Designing an antibody Fv against a PASTA domain-containing protein

How does an antibody grip a loop rich in lysine and arginine? Their charged tips need partners to repay the cost of leaving water, while their long stems and the nonpolar residues nearby call for close packing. That is the problem posed by this site on a PASTA domain-containing protein from Nocardiaceae.

Target sequence: MPNVVCMNLQAAQNKIQEAGVWYSRSTDATGKGRRQVLDANWIVVAQTPNPGVLIGEGDAVLSVVKNGEPNSCR

Starting Fv: VH: QVQLVQSGAEVKKPGSSVKVSCKASGYTFTDYYMHWVRQAPGQGLEWIGWIDPGDGETEYNEKFKGKATITADESTNTAYMELSSLRSEDTAVYYCAREGPGGGLDYWGQGTLVTVSS VL: DIQMTQSPSTLSASVGDRVTITCRSSQSILESNGEEYLEWYQQKPGKAPKLLIYKVSNLGSGVPARFSGSGSGTEFTLTISSLQPDDFATYYCFQLGSKGSTFGQGTKVEVK

Predicted complex (target, then binder):
Amino acid sequence: MPNVVCMNLQAAQNKIQEAGVWYSRSTDATGKGRRQVLDANWIVVAQTPNPGVLIGEGDAVLSVVKNGEPNSCR
Amino acid sequence: QVQLVQSGAEVKKPGSSVKVSCKASGYTFTDYYMHWVRQAPGQGLEWIGWIDPGDGETEYNEKFKGKATITADESTNTAYMELSSLRSEDTAVYYCAREGPGGGLDYWGQGTLVTVSS
Amino acid sequence: DIQMTQSPSTLSASVGDRVTITCRSSQSILESNGEEYLEWYQQKPGKAPKLLIYKVSNLGSGVPARFSGSGSGTEFTLTISSLQPDDFATYYCFQLGSKGSTFGQGTKVEVK
């Protein structure tokens, strides 16, 4: 599992694919249940599992907020 | 209680434009995507597009690109859909609908009949 | 664009019947977040559509338990386990997606 926290969602998915895993999951970290339609508009604020853990298809879960929403990334 | 109230029926001539409003109440307007859907008389449902009122992001059905313009005014909790270059085949009931958590158009406006005739 | 095709277009049924409506997509509707946003709507004449099912199998608020959804990939079904008088209506599948969103053409459920 690569380290993808604070990347935009599209870049995070690309990095996971470069690590050999084609499908990952994403979820709205605010709990509002919004669909991630354009992945570049979202920023990863948390990931599961932690970096370095071996993952298969669909094991990676990325928690995201929209660009400009409160987050700890700088 | 969630409510979507649309503007009243319109009668328009071919070549003109119309702007339909959808006023939201009972929830935080910027937290949910707003969709527009039409239904011509005796026909099925046709998706036009959606807007995120929080940041102005939109997506349109390819058929309606250049035809429909979806906007939102956060200060009045109102979404708008404007149709340009109206033709008789644009005669339909136009609905706004809110996308709820996890998807699903859970609340619908009452519909706005737009009639295009000479 | 994804095309959604419902079958049958019209269905004659009696109260108490088990009714199944099929929706097929022209391609997979699986989104990059691992979800399938396949929905079912009920519409009666002169009324706005009503959400029945979202994300393939989740019941909308206040929807009776006789409605259920299933499927994956390109084939999805709405099932009414025991048709009631209130269920004579037109049903639409709807796909929400990053490749555009599309309604099926509708299935009218009529009194036999």

Every structure and every effect on binding described here comes from computation, not experiment. Binder residues are labelled VH or VL and numbered sequentially along each chain. Each mutant is compared with the reference, the best design so far.

At the start, VH D31 pairs with target K32, and VH D52, D55 and E57 pair with target K66. Target R35 forms a salt bridge with VH E99 and lies against VH Y33, VL Y37 and VL L96.

1. Q: What happens with VH Y to S at position 33, W to T at 50 and P to S at 101? A: Predicted binding is greatly reduced, and the reference stays. VH Y33 normally rests against target R35 and hydrogen-bonds to its backbone, while VH W50 covers target V37. The mutant cannot be placed reliably. Losing both aromatic rings is a plausible cause, though the substitutions are not separated.

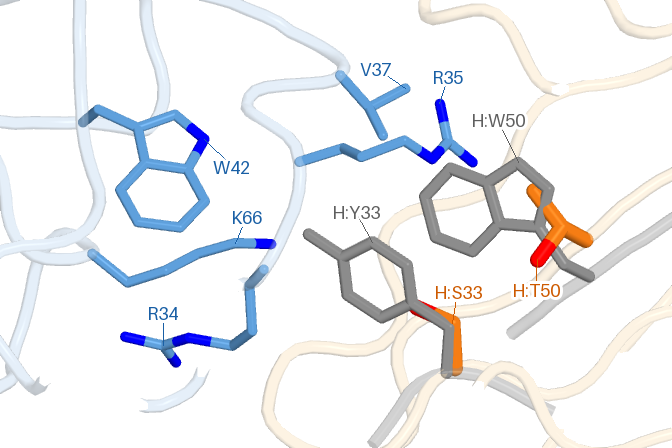
VH Y to S at 33 and W to T at 50 near target R35 and V37, with old side chains gray, new ones orange and target residues blue. Each close-up shows one of several predicted models, with close polar atoms joined by dashes; the text goes by what most predictions agree on, which may be fewer bonds.

2. Q: What does Y to R at VH position 32, in CDR-H1, do? A: It is predicted to strengthen binding, and this mutant becomes the reference. The tyrosine makes no lasting contact, whereas the arginine hydrogen-bonds to the backbone of target K32. A long, flexible donor can apparently reach a backbone carbonyl even in a positively charged loop.

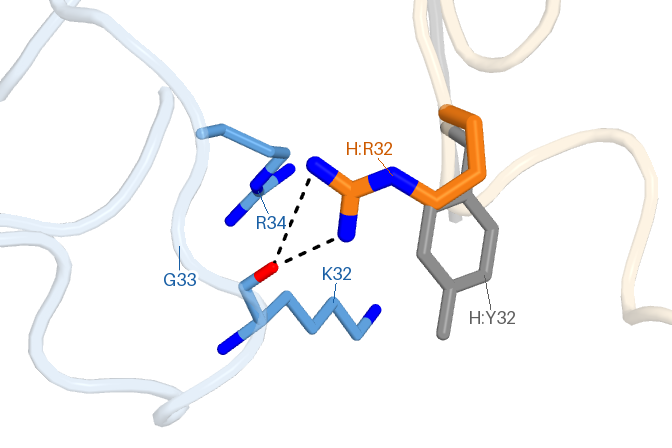
VH Y to R at 32 beside target K32, G33 and R34.

3. Q: How does D to S at VH position 55, in CDR-H2, fare? A: It comes out behind in the prediction and is dropped. The aspartate lies against target K66, forms a salt bridge with it and hydrogen-bonds to target N41. Serine keeps only a hydrogen bond to the lysine, probably a poor exchange for a well-placed charge.

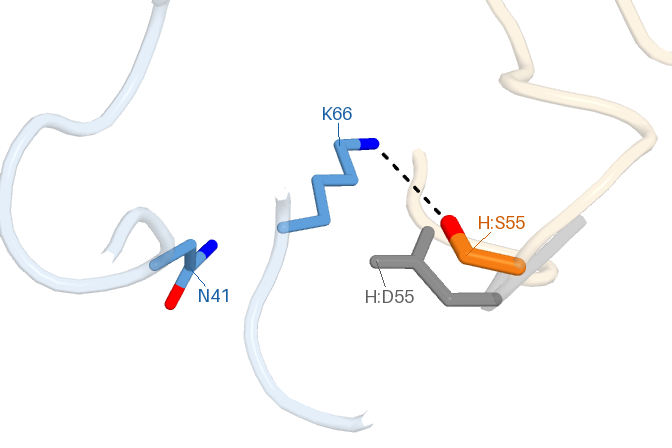
VH D to S at 55 with target N41 and K66.

4. Q: What follows from VH Y to L at position 33 and G to A at 102, with VL Y to F at 37? A: The combination is predicted to destabilize the complex and is set aside. VH L33 only grazes target R35 and V37, losing the tyrosine's backbone hydrogen bond and its packing against target R34 and R35. VH A102 lacks the glycine's backbone bond to target G33. VL F37 still meets target R35, but VH E99 no longer packs there. The VH substitutions look the likelier causes.

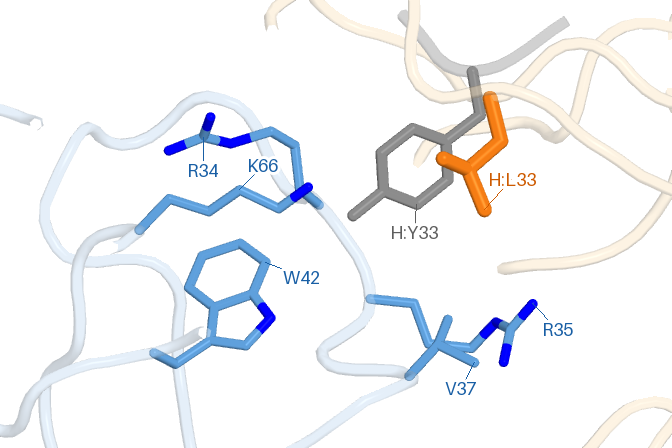
VH Y to L at 33 near target R34, R35 and V37.

5. Q: What about VH Y to S at position 33 and G to F at 100, with VL L to I at 30 and G to Y at 97? A: Predicted binding is much weaker, no dependable pose emerges, and the reference stands. VH Y33 again loses its ring, and bulky aromatics replace glycines lying close to target G33 and R35. Either lost packing or crowding could be responsible.

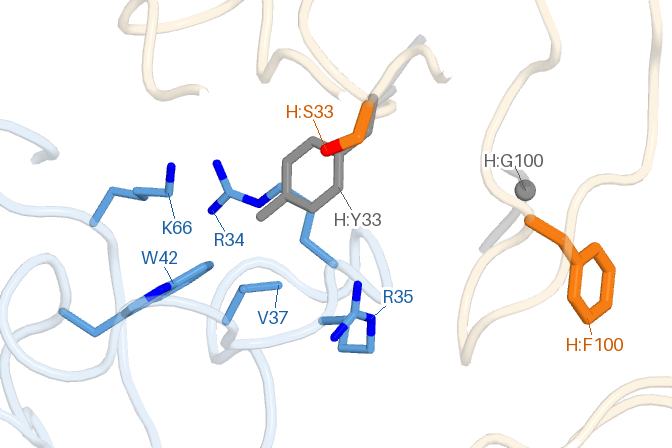
VH Y to S at 33 and G to F at 100 near target R34, R35 and V37.

6. Q: What is the effect of VH W to K at position 50 and E to R at 99, with VL S to E at 32 and G to I at 34? A: The mutant falls far behind in the prediction and is discarded. Its pose is uncertain, so any explanation rests on the old contacts. VH R99 would face target R35, and VL E32 would sit where serine bonds to target D39, both bringing like charges together. The tryptophan against target V37 is also gone.

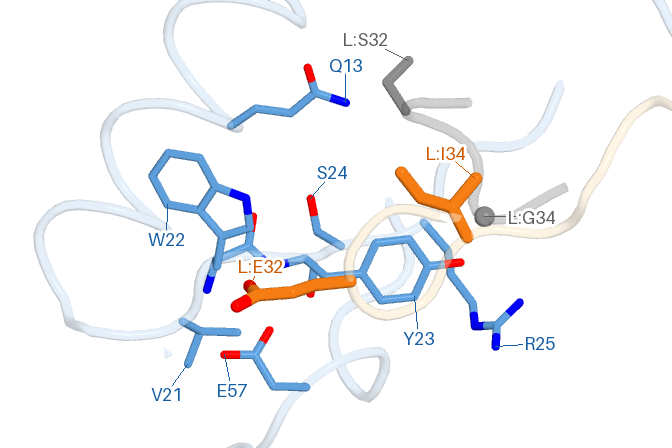
VL S to E at 32 and G to I at 34, laid onto the earlier design's pose, near target Q13, Y23, S24 and R25.

7. Q: How does the complex respond to VH E to H at position 57, with VL L to I at 30, N to T at 33 and L to Q at 96? A: Predicted binding is reduced, so none is kept. VH H57 loses the salt bridge to target K66 and the hydrogen bond to target N41. VL I30 and T33 merely brush target Y23 and S26, where their predecessors pack. VL Q96 adds a hydrogen bond to target R35, apparently too little to compensate.

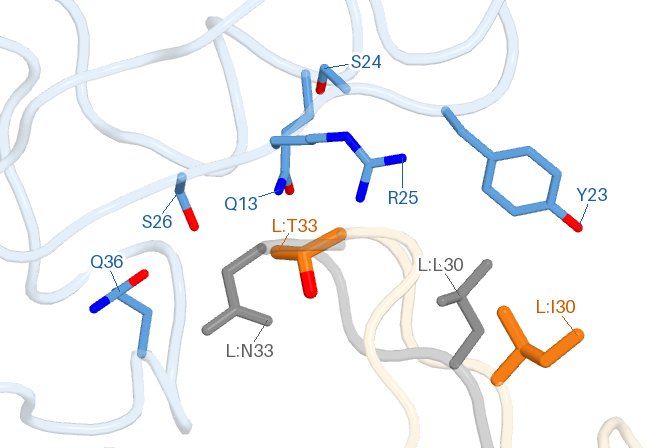
VL N to T at 33 and L to I at 30 near target Y23, S24, R25 and S26.

8. Q: What does D to E at VH position 55 change? A: It is predicted to weaken binding, and the aspartate stays. Glutamate still lies against target K66 but loses the salt bridge and the bond to target N41, while VH Y33 slips off target R34. Together with the serine mutant, this suggests that both charge and reach matter here.

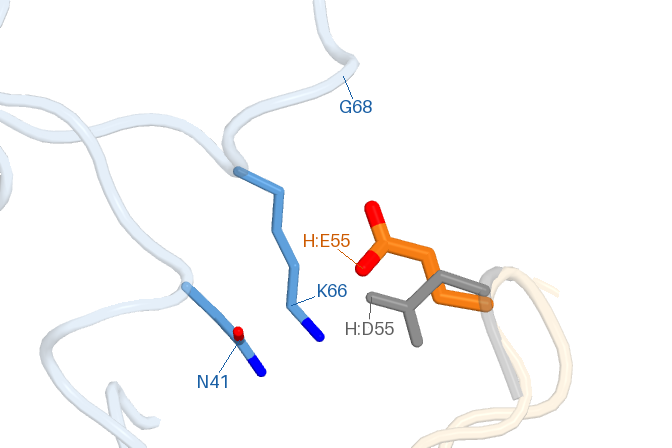
VH D to E at 55 with target N41, K66 and G68.

9. Q: What comes of VL L to K at position 30, S to K at 32 and S to T at 98? A: The trio is predicted to stabilize the complex and becomes the reference. VL K32 forms a salt bridge with target D39, where serine offers a hydrogen bond. VL T98 keeps the contact with target V37, and the VL G97 backbone now bonds to target R35. These gains seem to outweigh the packing lost by VL residues 30 and 33 against target Y23 and S26.

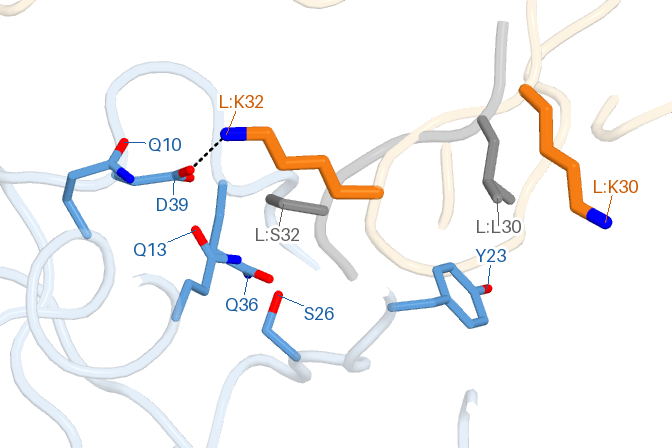
VL S to K at 32 and L to K at 30 near target Q13, Y23 and D39.

10. Q: What results from VH R to Y at position 32 and G to D at 102, with VL K to S at 32 and T to S at 98? A: Predicted binding is weaker, and the reference holds. The bond from VH R32 to the target backbone disappears, as do the VL salt bridge to target D39 and the VL G97 bond to target R35. VH D102 preserves the backbone bond to target G33, so the reversions are the more likely explanation.

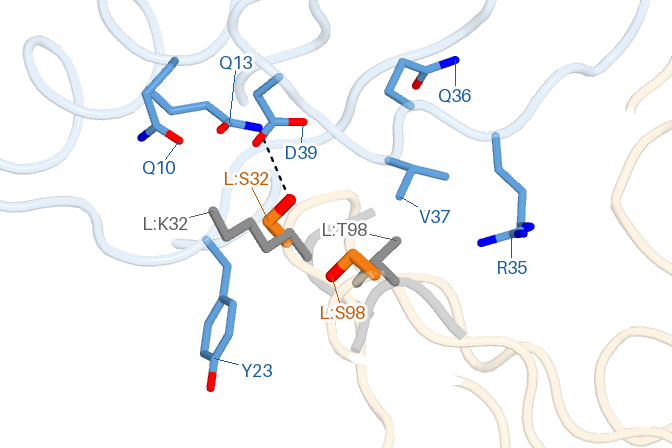
VL K to S at 32 and T to S at 98 near target R35, V37 and D39.

11. Q: What happens with VL E to Q at position 31, K to L at 32, G to S at 34 and L to A at 96? A: Predicted binding is improved, and all four are carried forward. CDR-L1 gives up the salt bridge to target D39, but VL L32 now rests on target W22. The backbones of VL L32 and S34 bond to that of target S24, as does the serine's side chain. VL K30 settles against target Y23, and VL N33 lies along target R25 and bonds to target S26. VL Q31 makes only glancing contact, and VL A96 still meets target R35. The loop's closer fit probably explains the gain, though no single substitution can claim it.

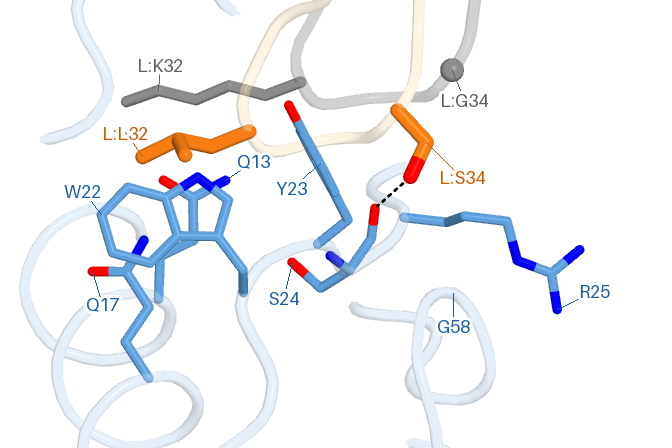
VL K to L at 32 and G to S at 34 beside target W22, Y23, S24 and R25.

12. Q: Where does E to D at VH position 57 leave the design? A: Predicted binding is essentially unchanged, and the glutamate is retained. Aspartate keeps the salt bridge to target K66, the bond to target N41 and the packing against target L38, with some shifts in packing elsewhere. Unlike VH position 55, this one seems to accept either acid.

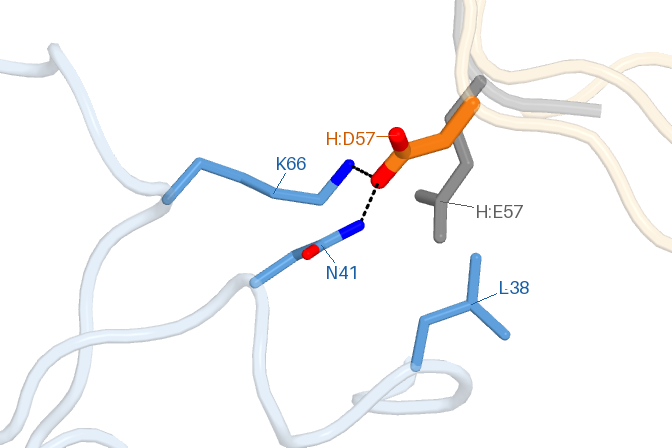
VH E to D at 57 with target L38, N41 and K66.

13. Q: What about VL K to L at position 30, L to S at 32, S to G at 34 and T to S at 98? A: These are predicted to destabilize the complex severely and are not adopted. CDR-L1 loses its packing against target W22, Y23 and R25 and its bonds to target S24 and S26. VL G97 also releases target R35. VL S32 returns to target Q13 and D39, apparently a poor replacement.

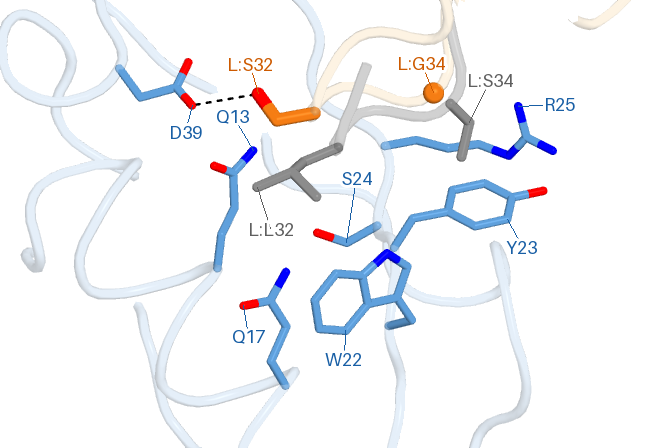
VL L to S at 32 and S to G at 34 near target W22, S24 and D39.

14. Q: How does K to Y at VL position 99, in CDR-L3, fare? A: It comes out about level in the prediction, so the lysine remains. Neither side chain has a stable target contact. Neighbouring VL residues 96 to 98 lose contacts with target R35 and V37, and the model does not show why this costs so little.

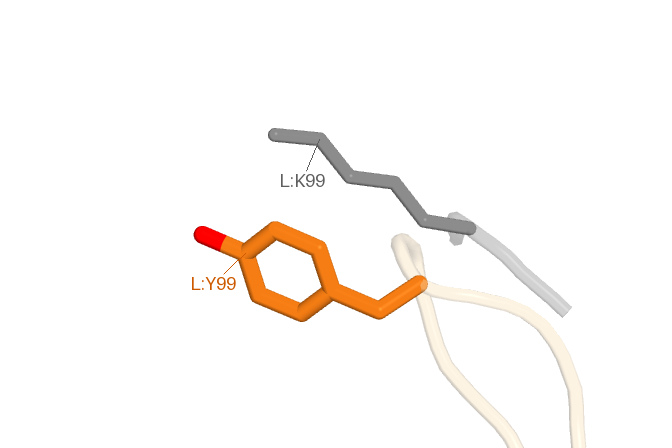
VL K to Y at 99, with no target residue close enough to be drawn.

15. Q: What does N to Y at VL position 33 do? A: It is predicted to weaken binding sharply, and the asparagine stays. Tyrosine leaves target R25 and S26 to lie against target Q13. VL K30 loses target Y23, and VL S34 loses its bonds to target S24. The ring is probably too large for the loop's close fit.

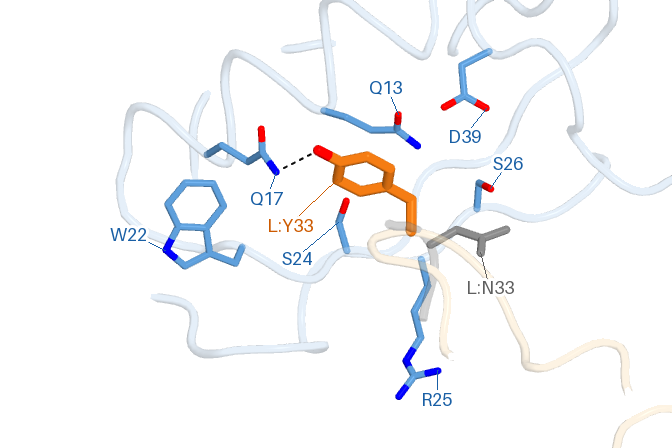
VL N to Y at 33 near target Q13, S24, R25 and S26.

16. Q: What is the effect of S to T at VL position 34? A: The mutant comes out behind in the prediction and is not kept. Threonine packs against target Y23 but loses the serine's bonds to the target S24 backbone, and VL N33 lets go of target R25 and S26. The extra methyl group seems enough to shift the loop.

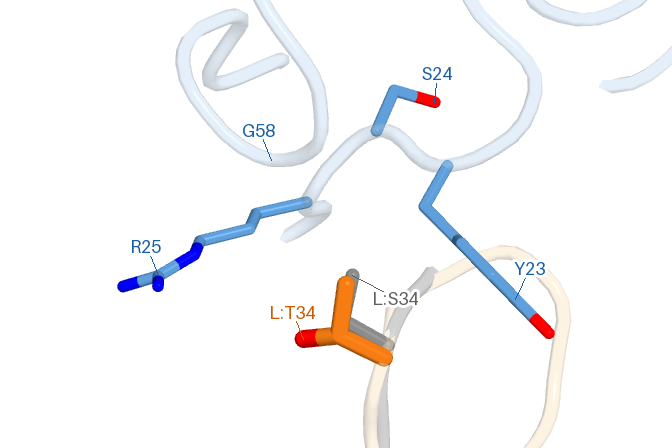
VL S to T at 34 beside target Y23, S24 and R25.

17. Q: What follows from D to I at VH position 31? A: Predicted binding is reduced, and the reference is retained. Isoleucine still lies against target K32 but cannot form the salt bridge, and some packing against target R34, R35 and K66 also goes. Covering the lysine's stem appears insufficient without pairing its charge.

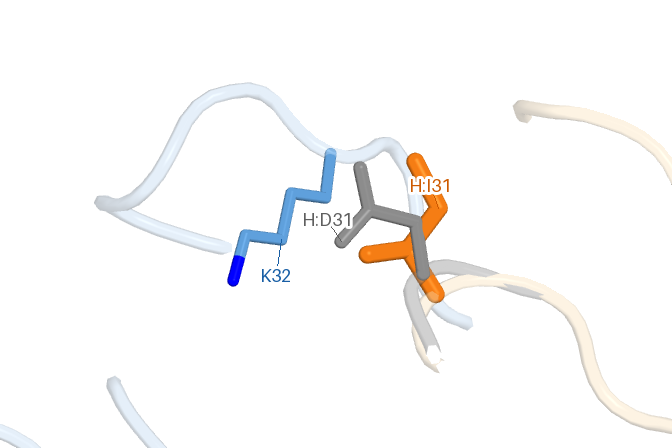
VH D to I at 31 with target K32.

The best design overall is mutant 11, with a confidently modelled interface and predicted binding far stronger than at the start. It carries the substitutions VH R32 and VL K30, Q31, L32, S34, A96 and T98.

Final Fv: VH: QVQLVQSGAEVKKPGSSVKVSCKASGYTFTDRYMHWVRQAPGQGLEWIGWIDPGDGETEYNEKFKGKATITADESTNTAYMELSSLRSEDTAVYYCAREGPGGGLDYWGQGTLVTVSS VL: DIQMTQSPSTLSASVGDRVTITCRSSQSIKQLNSEEYLEWYQQKPGKAPKLLIYKVSNLGSGVPARFSGSGSGTEFTLTISSLQPDDFATYYCFQAGTKGSTFGQGTKVEVK

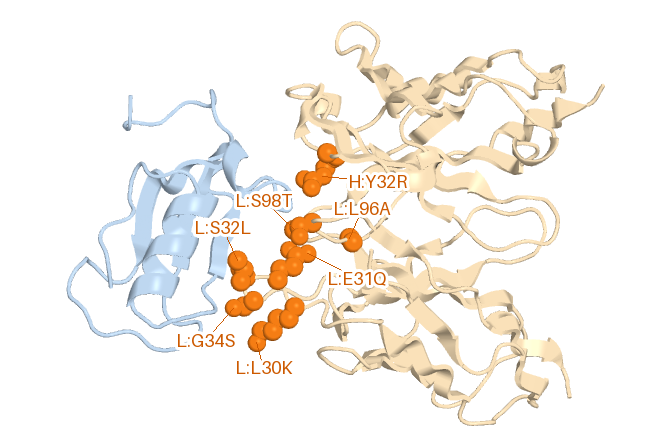
The final complex, with the target pale blue, the binder pale orange and side chains that differ from the start as orange spheres.

What does this target want? At its basic loop and K66, the predictions favor well-placed acids: aspartate at VH 31 for target K32, and aspartate at VH 55 with either acid at VH 57 for target K66. Arginine at VH 32 adds a hold on the target backbone. They also favor keeping VH Y33 and E99 around target R35 and VH W50 against target V37, although these are changed only in combinations.

Along target W22 to S26, the predictions favor a close-fitting CDR-L1, with leucine at VL 32 against the tryptophan and small polar side chains, asparagine at VL 33 and serine at VL 34, making hydrogen bonds. They disfavor extra bulk at those last two positions, a longer or neutral side chain at VH 55, and loss of the charge at VH 31. Combinations that strip the VH aromatics or bring like charges together are also best avoided.